# A minibinder against a helical surface of acyl-CoA dehydrogenase

The target was an acyl-CoA dehydrogenase from Comamonadaceae, and the site was a patch of helices and adjoining loops engaged by a 65-residue minibinder. All structures and binding effects described here were computed rather than measured.

Target sequence: MNLVSTGAFDRLQQALTAELLRTIKAELEKVEAPEDLVEQLTGSIGFAVASLIDDAAGFQTDGESVSPLLTFLTSEQTLEFCGGNSYMHEYVHRLLPKLFHSEG

Starting binder: MRRTRITITIEADGRVHRFEYEVPESEATNPTMRTLYYEAYLDLLENYGVTGRTRPEIERELLNQ

Predicted complex (target, then binder):
């Protein structure tokens, strides 16, 4: 298994961020959350989860610091990473309007 | 209950921006930190023309009563 950083990562993390936001939106709509809150909560929840994956604020478990490192399996033996921490959370602001202002 | 100061500094485009919040000690959790980071990040974008990547640093300081 090879860990590589070839420039493909950025497209993949944007796609994952978009999928995360669509998933949150769909779950909020299933429980009939008020429409004005769906966009707000999709953004805030999406940013919080993305920043967790990005290790932007860190976390500990049982006194041990944990550093998530996002990778994508792009072939049988290849894990693509960012060369460091991902930055999905920085795409939430850019992707959210497209999700709520695009026609279905 | 004692209070905790949360300081979020975001470096962007060669500048450092500082945001401070105060919460009860029991609320100074990692989920709360991420919520406050979102608020700071949106404030940064709204008030400054950030074009590049950002680098946050989040600190907690337990305050004396």
């Amino acid at each position: 298994m090879n860990l590589v950083s070839t420039g493909a990562f950025d497209r993949l993390q944007q796609a994952l961020t978009a999928e995360l936001l669509r998933t949150i939106k769909a779950e909020l709509e299933k429980v009939e959350a008020p429409e004005d809150l769906v966009e707000q909560l999709t953004g805030s929840i999406g940013f919080a989860v993305a920043s967790l994956i990005d290790d932007a604020a860190g976390f500990q478990t049982d006194g041990e610091s944990v550093s998530p490192l996002l990778t994508f399996l792009t072939s049988e033996q290849t894990l693509e990473f960012c060369g460091g921490n991902s930055y999905m959370h920085e795409y939430v602001h850019r992707l959210l309007p497209k999700l709520f202002h695009s026609e279905g | 209950m004692r209070r905790t100061r949360i300081t979020i500094t975001i470096e962007a485009d060669g500048r450092v921006h500082r945001f401070e919040y105060e919460v009860p000690e029991s609320e100074a959790t990692n989920p709360t930190m991420r919520t406050l980071y979102y608020e700071a990040y949106l404030d940064l974008l709204e008030n400054y023309g950030v074009t590049g990547r950002t680098r946050p640093e989040i600190e907690r300081e337990l305050l004396n009563q």

The site combined a largely nonpolar surface around target F47, a loop from A56 to F59, and a polar stretch bearing H89, E90 and H93. The binder faced it mainly with helix 1. Each mutant was compared with its parent, the best design up to that point. Residues belong to the binder unless identified as the target's.

## 1. N30G+L45V

With N30G+L45V in place, predicted binding stayed about level, and the parent was retained. Glycine gave up the packing of N30 against target F59, while valine still reached target H93. New contacts, from L42 to target H93 and from the T51 backbone to target R94, may have compensated.

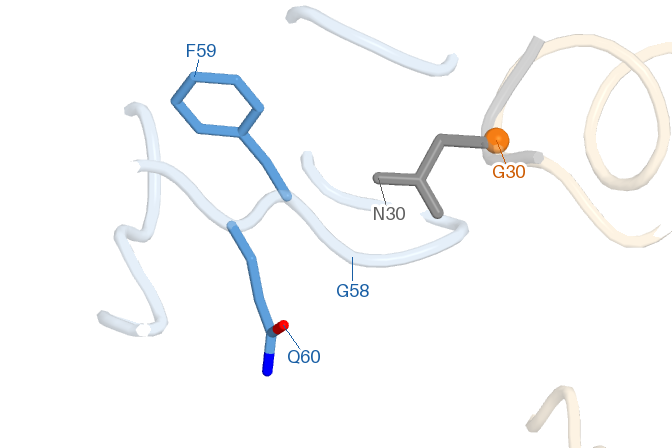
N30G near target G58, F59 and Q60, with the old side chain gray, the new residue orange and the target blue. Each close-up shows one of several predicted models, with close polar atoms joined by dashes; only those that persist from model to model count as bonds in the text.

## 2. Y21F+T35R+E57K

For Y21F+T35R+E57K, the predicted outcome was a gain of affinity, and this mutant became the parent. The positions, in strand 2, helix 1 and strand 3 respectively, made no lasting target contact before or after. Y37 newly packed against target A56, suggesting an indirect benefit that could not be assigned to one substitution.

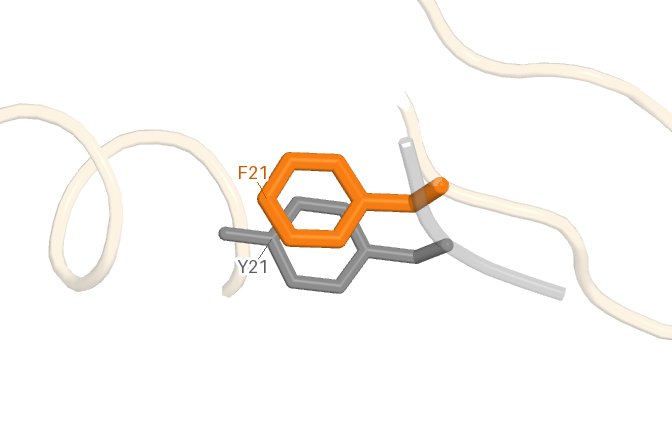
Y21F, with no target residue near enough to draw.

## 3. R34Q+Y38I+I58F

Carrying R34Q+Y38I+I58F, the binder was predicted to bind far worse. R34 had lain against target A48 and L52 and hydrogen-bonded to the target G58 backbone. Y38 had covered target G43, S44 and F47, and I58 had touched target A57. The mutant could not be placed reliably, perhaps because glutamine lacks arginine's reach and isoleucine lacks tyrosine's flat face.

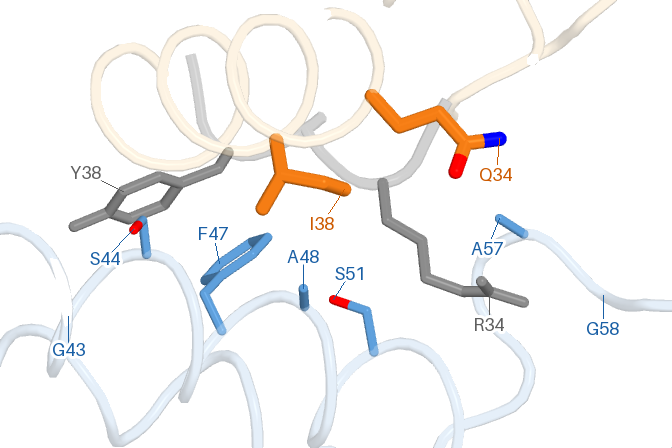
R34Q+Y38I laid onto the parent's pose, near target G43, S44, F47, A48 and G58.

## 4. Y37E+Y38L+Y41W+R53I

The Y37E+Y38L+Y41W+R53I mutant showed much poorer computed binding and no dependable bound arrangement. All three helix tyrosines had packed around target F47, with Y37 also hydrogen-bonding to target H89, while loop residue R53 had rested on target Y87. Disruption of the aromatic cluster was a likely cause.

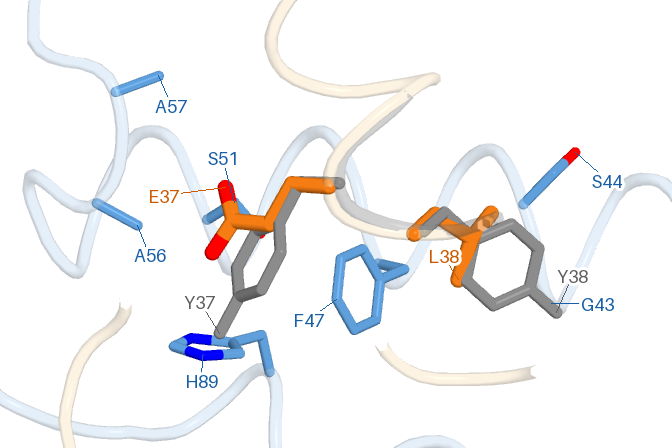
Y37E+Y38L laid onto the parent's pose, near target S44, F47, S51 and H89.

## 5. T4V+P31A

If tested, T4V+P31A would be expected to fall behind the parent. Neither position 4 in strand 1 nor position 31 in helix 1 engaged the target steadily in either design. P56 gained packing against target A56, so the contacts did not explain the decline.

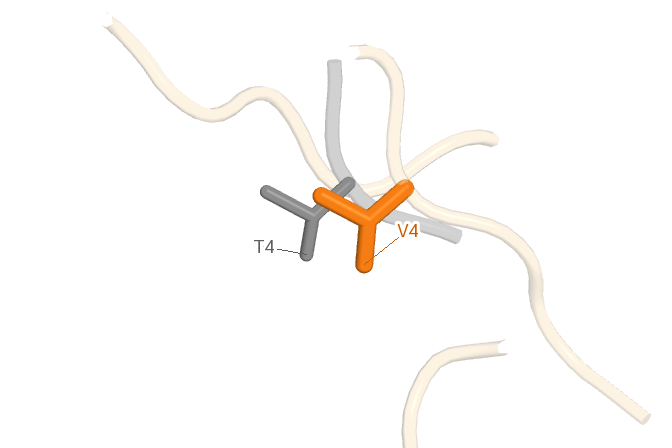
T4V, with no target residue within drawing distance.

## 6. N30P+A40P+L45I

With N30P+A40P+L45I in place, predicted binding fell, and the binder's placement became uncertain. N30 had touched target F59 and hydrogen-bonded to the target G58 backbone, and L45 had met target H93. A40 had no steady contact, but proline, lacking a backbone amide hydrogen, may have disturbed the helix there.

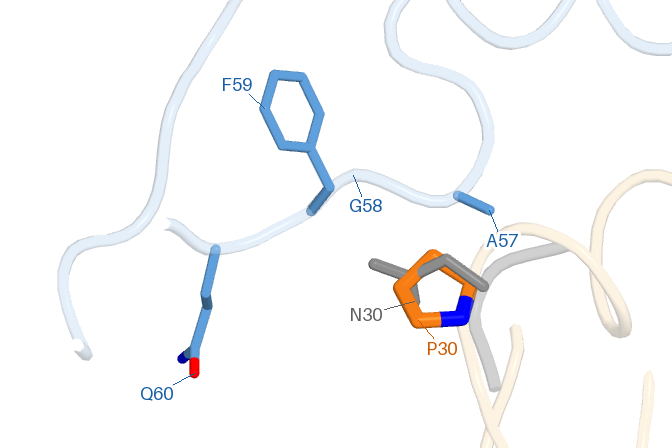
N30P beside target A57, G58, F59 and Q60.

## 7. N30D+R34D+Y41Q

For N30D+R34D+Y41Q, the prediction was a large loss of affinity, without a trustworthy complex. N30 and R34 had both hydrogen-bonded to the target G58 backbone, and aspartate could not replace them as a donor. Glutamine also removed the ring that had lain against target F47 and E90. Either change could have contributed.

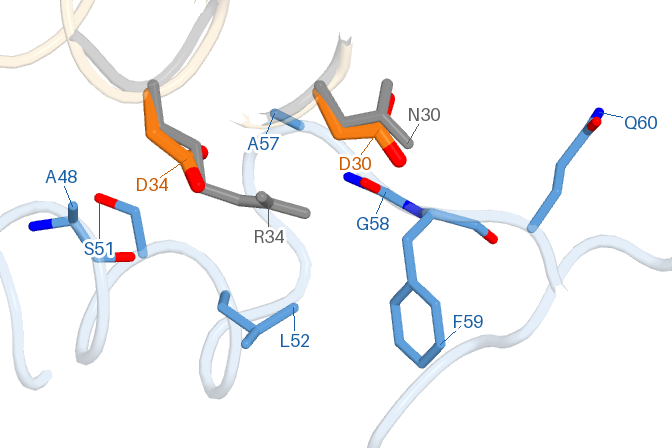
N30D+R34D laid onto the parent's pose, near target A48, L52, G58 and F59.

## 8. F19Y+N30P+T51K

With F19Y+N30P+T51K, the modelled binder plausibly bound better, and it became the parent. P30 kept the packing against target F59 without the hydrogen bond to target G58, and proline is often comfortable at the start of a helix. Loop residue K51 only grazed target R94, and position 19 stayed off the interface. The gain suggested that N30P alone had not caused the decline in mutant 6.

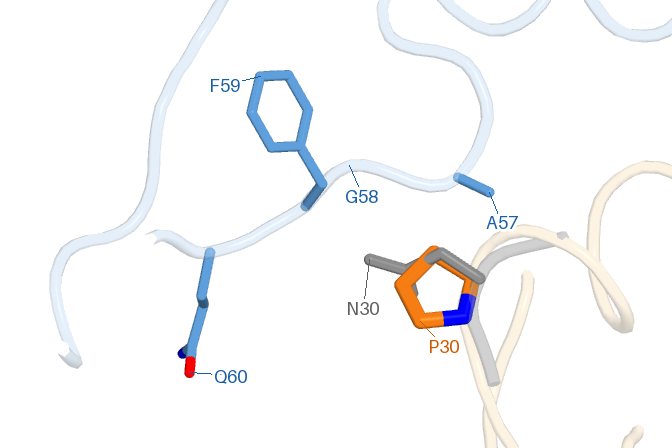
N30P alongside target A57, G58, F59 and Q60.

## 9. R34L+L45P

The R34L+L45P mutant showed far poorer predicted binding and had no reliable placement. R34 had packed against target S51 and L52 and donated a hydrogen bond to target G58, which a leucine side chain cannot do. Proline may also have distorted the helix where L45 had met target H93.

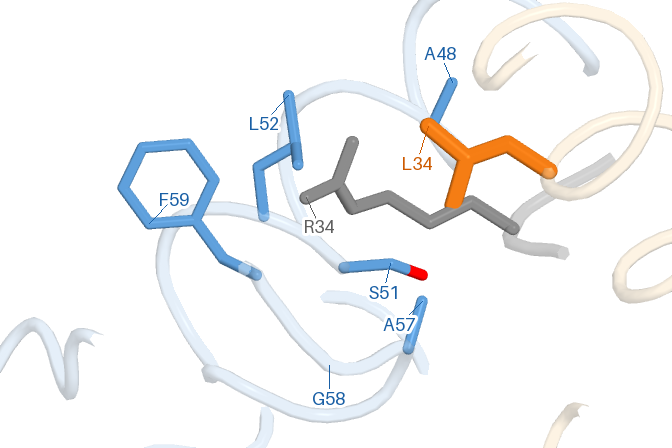
R34L near target A48, S51, L52 and G58.

## 10. E39P+L45V

In a test, E39P+L45V would be expected to come out ahead, and it was carried forward. V45 preserved the contact with target H93, while position 39 remained off the interface. Packing appeared between Y41 and target H89, L42 and target H93, and P56 and target A56. A subtle shift of the helix may have been responsible, although proline within a helix is usually costly.

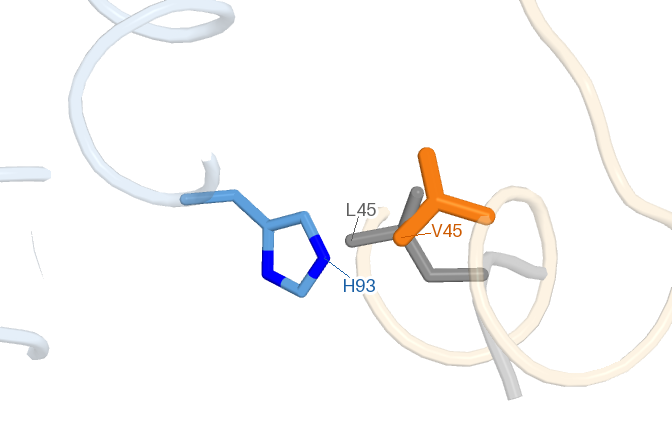
L45V beside target H93.

## 11. P31A+M33K

With P31A+M33K in place, predicted binding rose, giving a new parent. M33 had only brushed target A57, whereas K33 packed against it, presumably through its methylene chain. Position 31 still made no steady contact, and the recent contacts of Y41 with target H89 and P56 with target A56 disappeared. P31A had now accompanied both a loss and a gain, leaving its own effect unresolved.

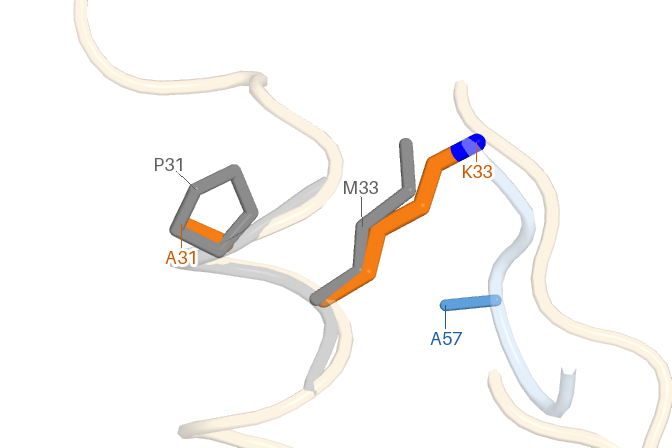
P31A+M33K with target A57.

## 12. K33M+Y37I

For K33M+Y37I, the predicted outcome was a steep loss of affinity. Methionine again scarcely reached target A57. I37 still touched target F47 but lost target A56 and H89, including the hydrogen bond, suggesting that nonpolar bulk alone was insufficient. R34 gained packing with target A57 and T54 a hydrogen bond to target H89, but R53 came close to the like charge of target R94.

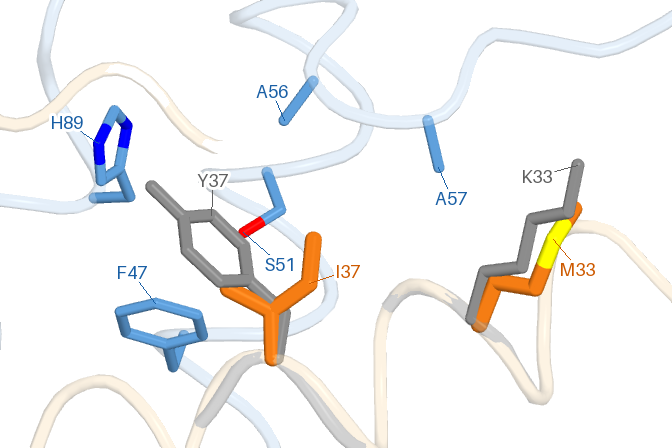
K33M+Y37I near target F47, A56, A57 and H89.

## 13. M1S+T4S+S26R+R60K

Bearing M1S+T4S+S26R+R60K, the binder was computed to bind better and replaced the parent. None of these loop and strand positions held a steady target contact before or after, so the interface offered no explanation.

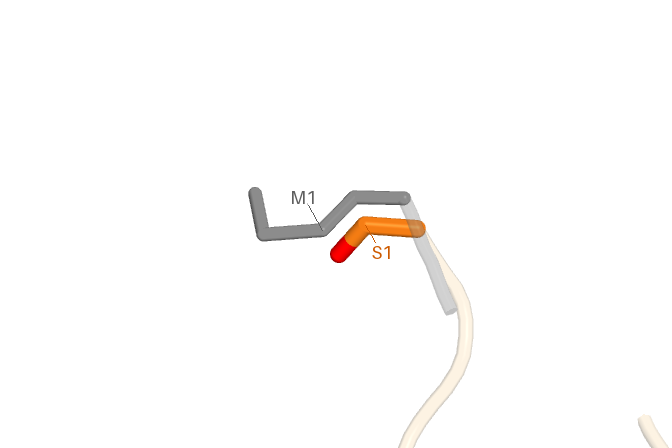
M1S, with no target residue close enough to show.

## 14. R34K+Y38R

The R34K+Y38R mutant showed much weaker predicted binding, with no convincing bound model. Lysine preserved the charge of R34, which had lain against target S51 and L52, but not its flat guanidinium group. Arginine at position 38 put a charge where a ring had covered target G43, S44 and F47, probably a poor match for that uncharged patch.

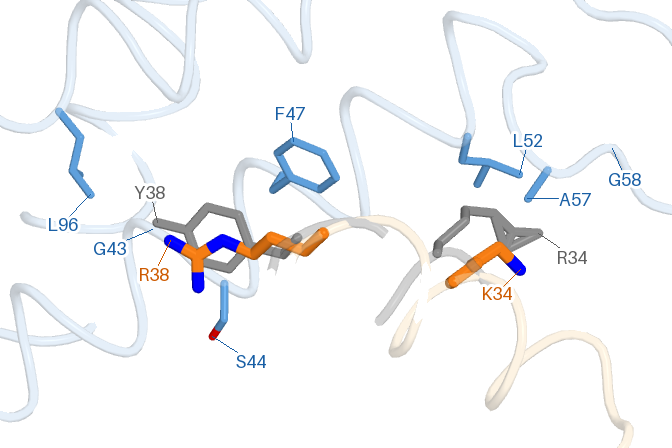
R34K+Y38R near target G43, S44, F47 and L52.

## 15. E46S+P56Y

If tested, E46S+P56Y would be expected to finish about level with the parent, which was kept. Whereas P56 had skimmed target A56, tyrosine packed against both target A56 and H89. Target H93 lost its contacts with positions 46 and 42 but gained Y41, and I58 left target A57. Gains and losses apparently cancelled.

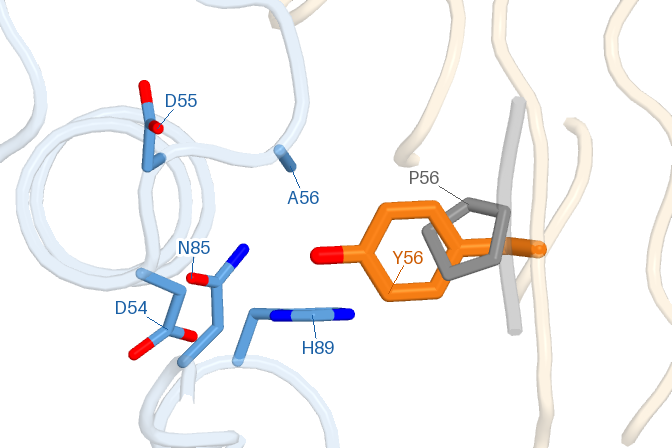
P56Y near target D54, D55, A56, N85 and H89.

## 16. Y37V+Y41N

With Y37V+Y41N in place, predicted binding fell sharply, and no reliable complex emerged. Both tyrosines had contacted target F47, with Y37 also reaching target A56 and H89, and Y41 target E90. The smaller replacements probably could not span the nonpolar and polar parts of the site.

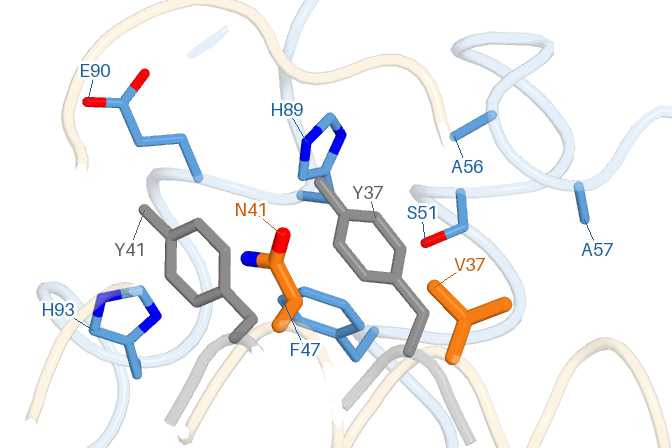
Y37V+Y41N near target F47, A56, H89 and E90.

## 17. K33Y+R34Y+V45L+T54K

For K33Y+R34Y+V45L+T54K, the computed outcome was a large loss of affinity, with the binder's position left in doubt. Rigid rings may have fitted poorly where K33 had met target A57 and R34 had met target S51 and L52. Lysine removed the threonine hydroxyl at position 54, whose side chain and backbone had both hydrogen-bonded to target E90. V45L was a less likely cause, since leucine had contacted target H93 in earlier parents.

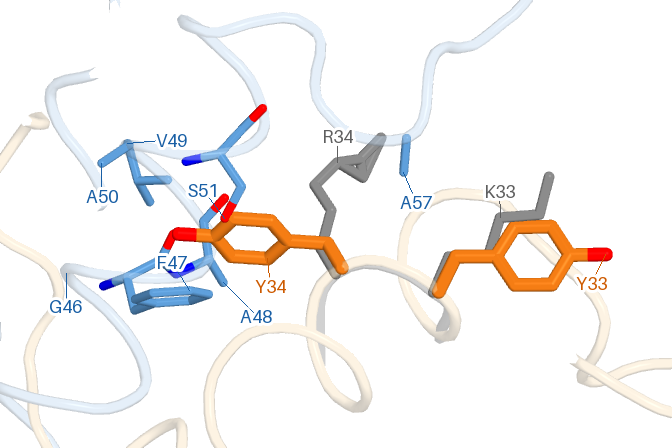
K33Y+R34Y laid onto the parent's pose, near target F47, A48, S51 and A57.

## The resulting design

The best design was mutant 13, which had a confidently modelled interface and was predicted to bind far better than the start. It accumulated the substitutions of mutants 2, 8, 10, 11 and 13, many at positions without direct target contact.

Final binder: SRRSRITITIEADGRVHRYEFEVPEREATPATKRRLYYPAYLDLVENYGVKGRTRPKIEKELLNQ

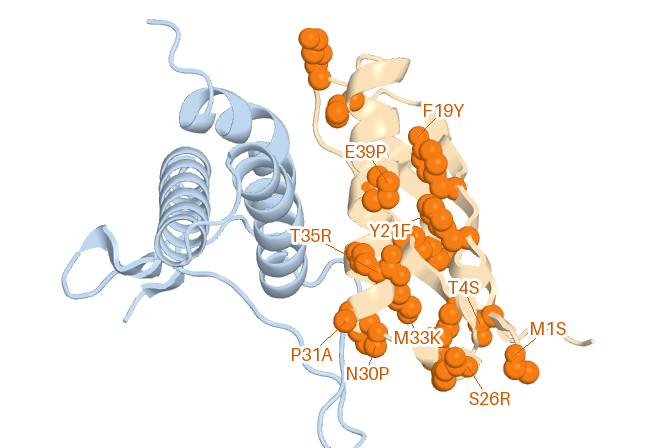
The final complex, with the target pale blue, the binder pale orange and side chains that differ from the start as orange spheres.

## What the target asked of a binder

The predictions favored a helix presenting three tyrosines around target F47. Y37 also hydrogen-bonded to target H89, Y38 covered the small target residues G43 and S44, and Y41 reached target E90. Beside them, the long side chain of R34 lay along target S51 and L52. Every mutant that replaced any of these four fared far worse, although none was changed alone.

Around this core, the favored design used compact nonpolar residues at the edges, P30 on target F59 and V45 on target H93, the latter joined by L42 and E46. The aliphatic chains of K33 and I58 met target A57. In the loop, R53 packed against target Y87 and formed a salt bridge with target E90, which also accepted hydrogen bonds from T54.

The predictions argued against aliphatic, small polar or charged replacements for the tyrosines, against exchanging R34, and possibly against bringing R53 close to target R94. Proline depended on context, accompanying gains at positions 30 and 39 and losses in mutants that placed it at 40 or 45. Predicted improvement came from keeping the core intact while varying its surroundings.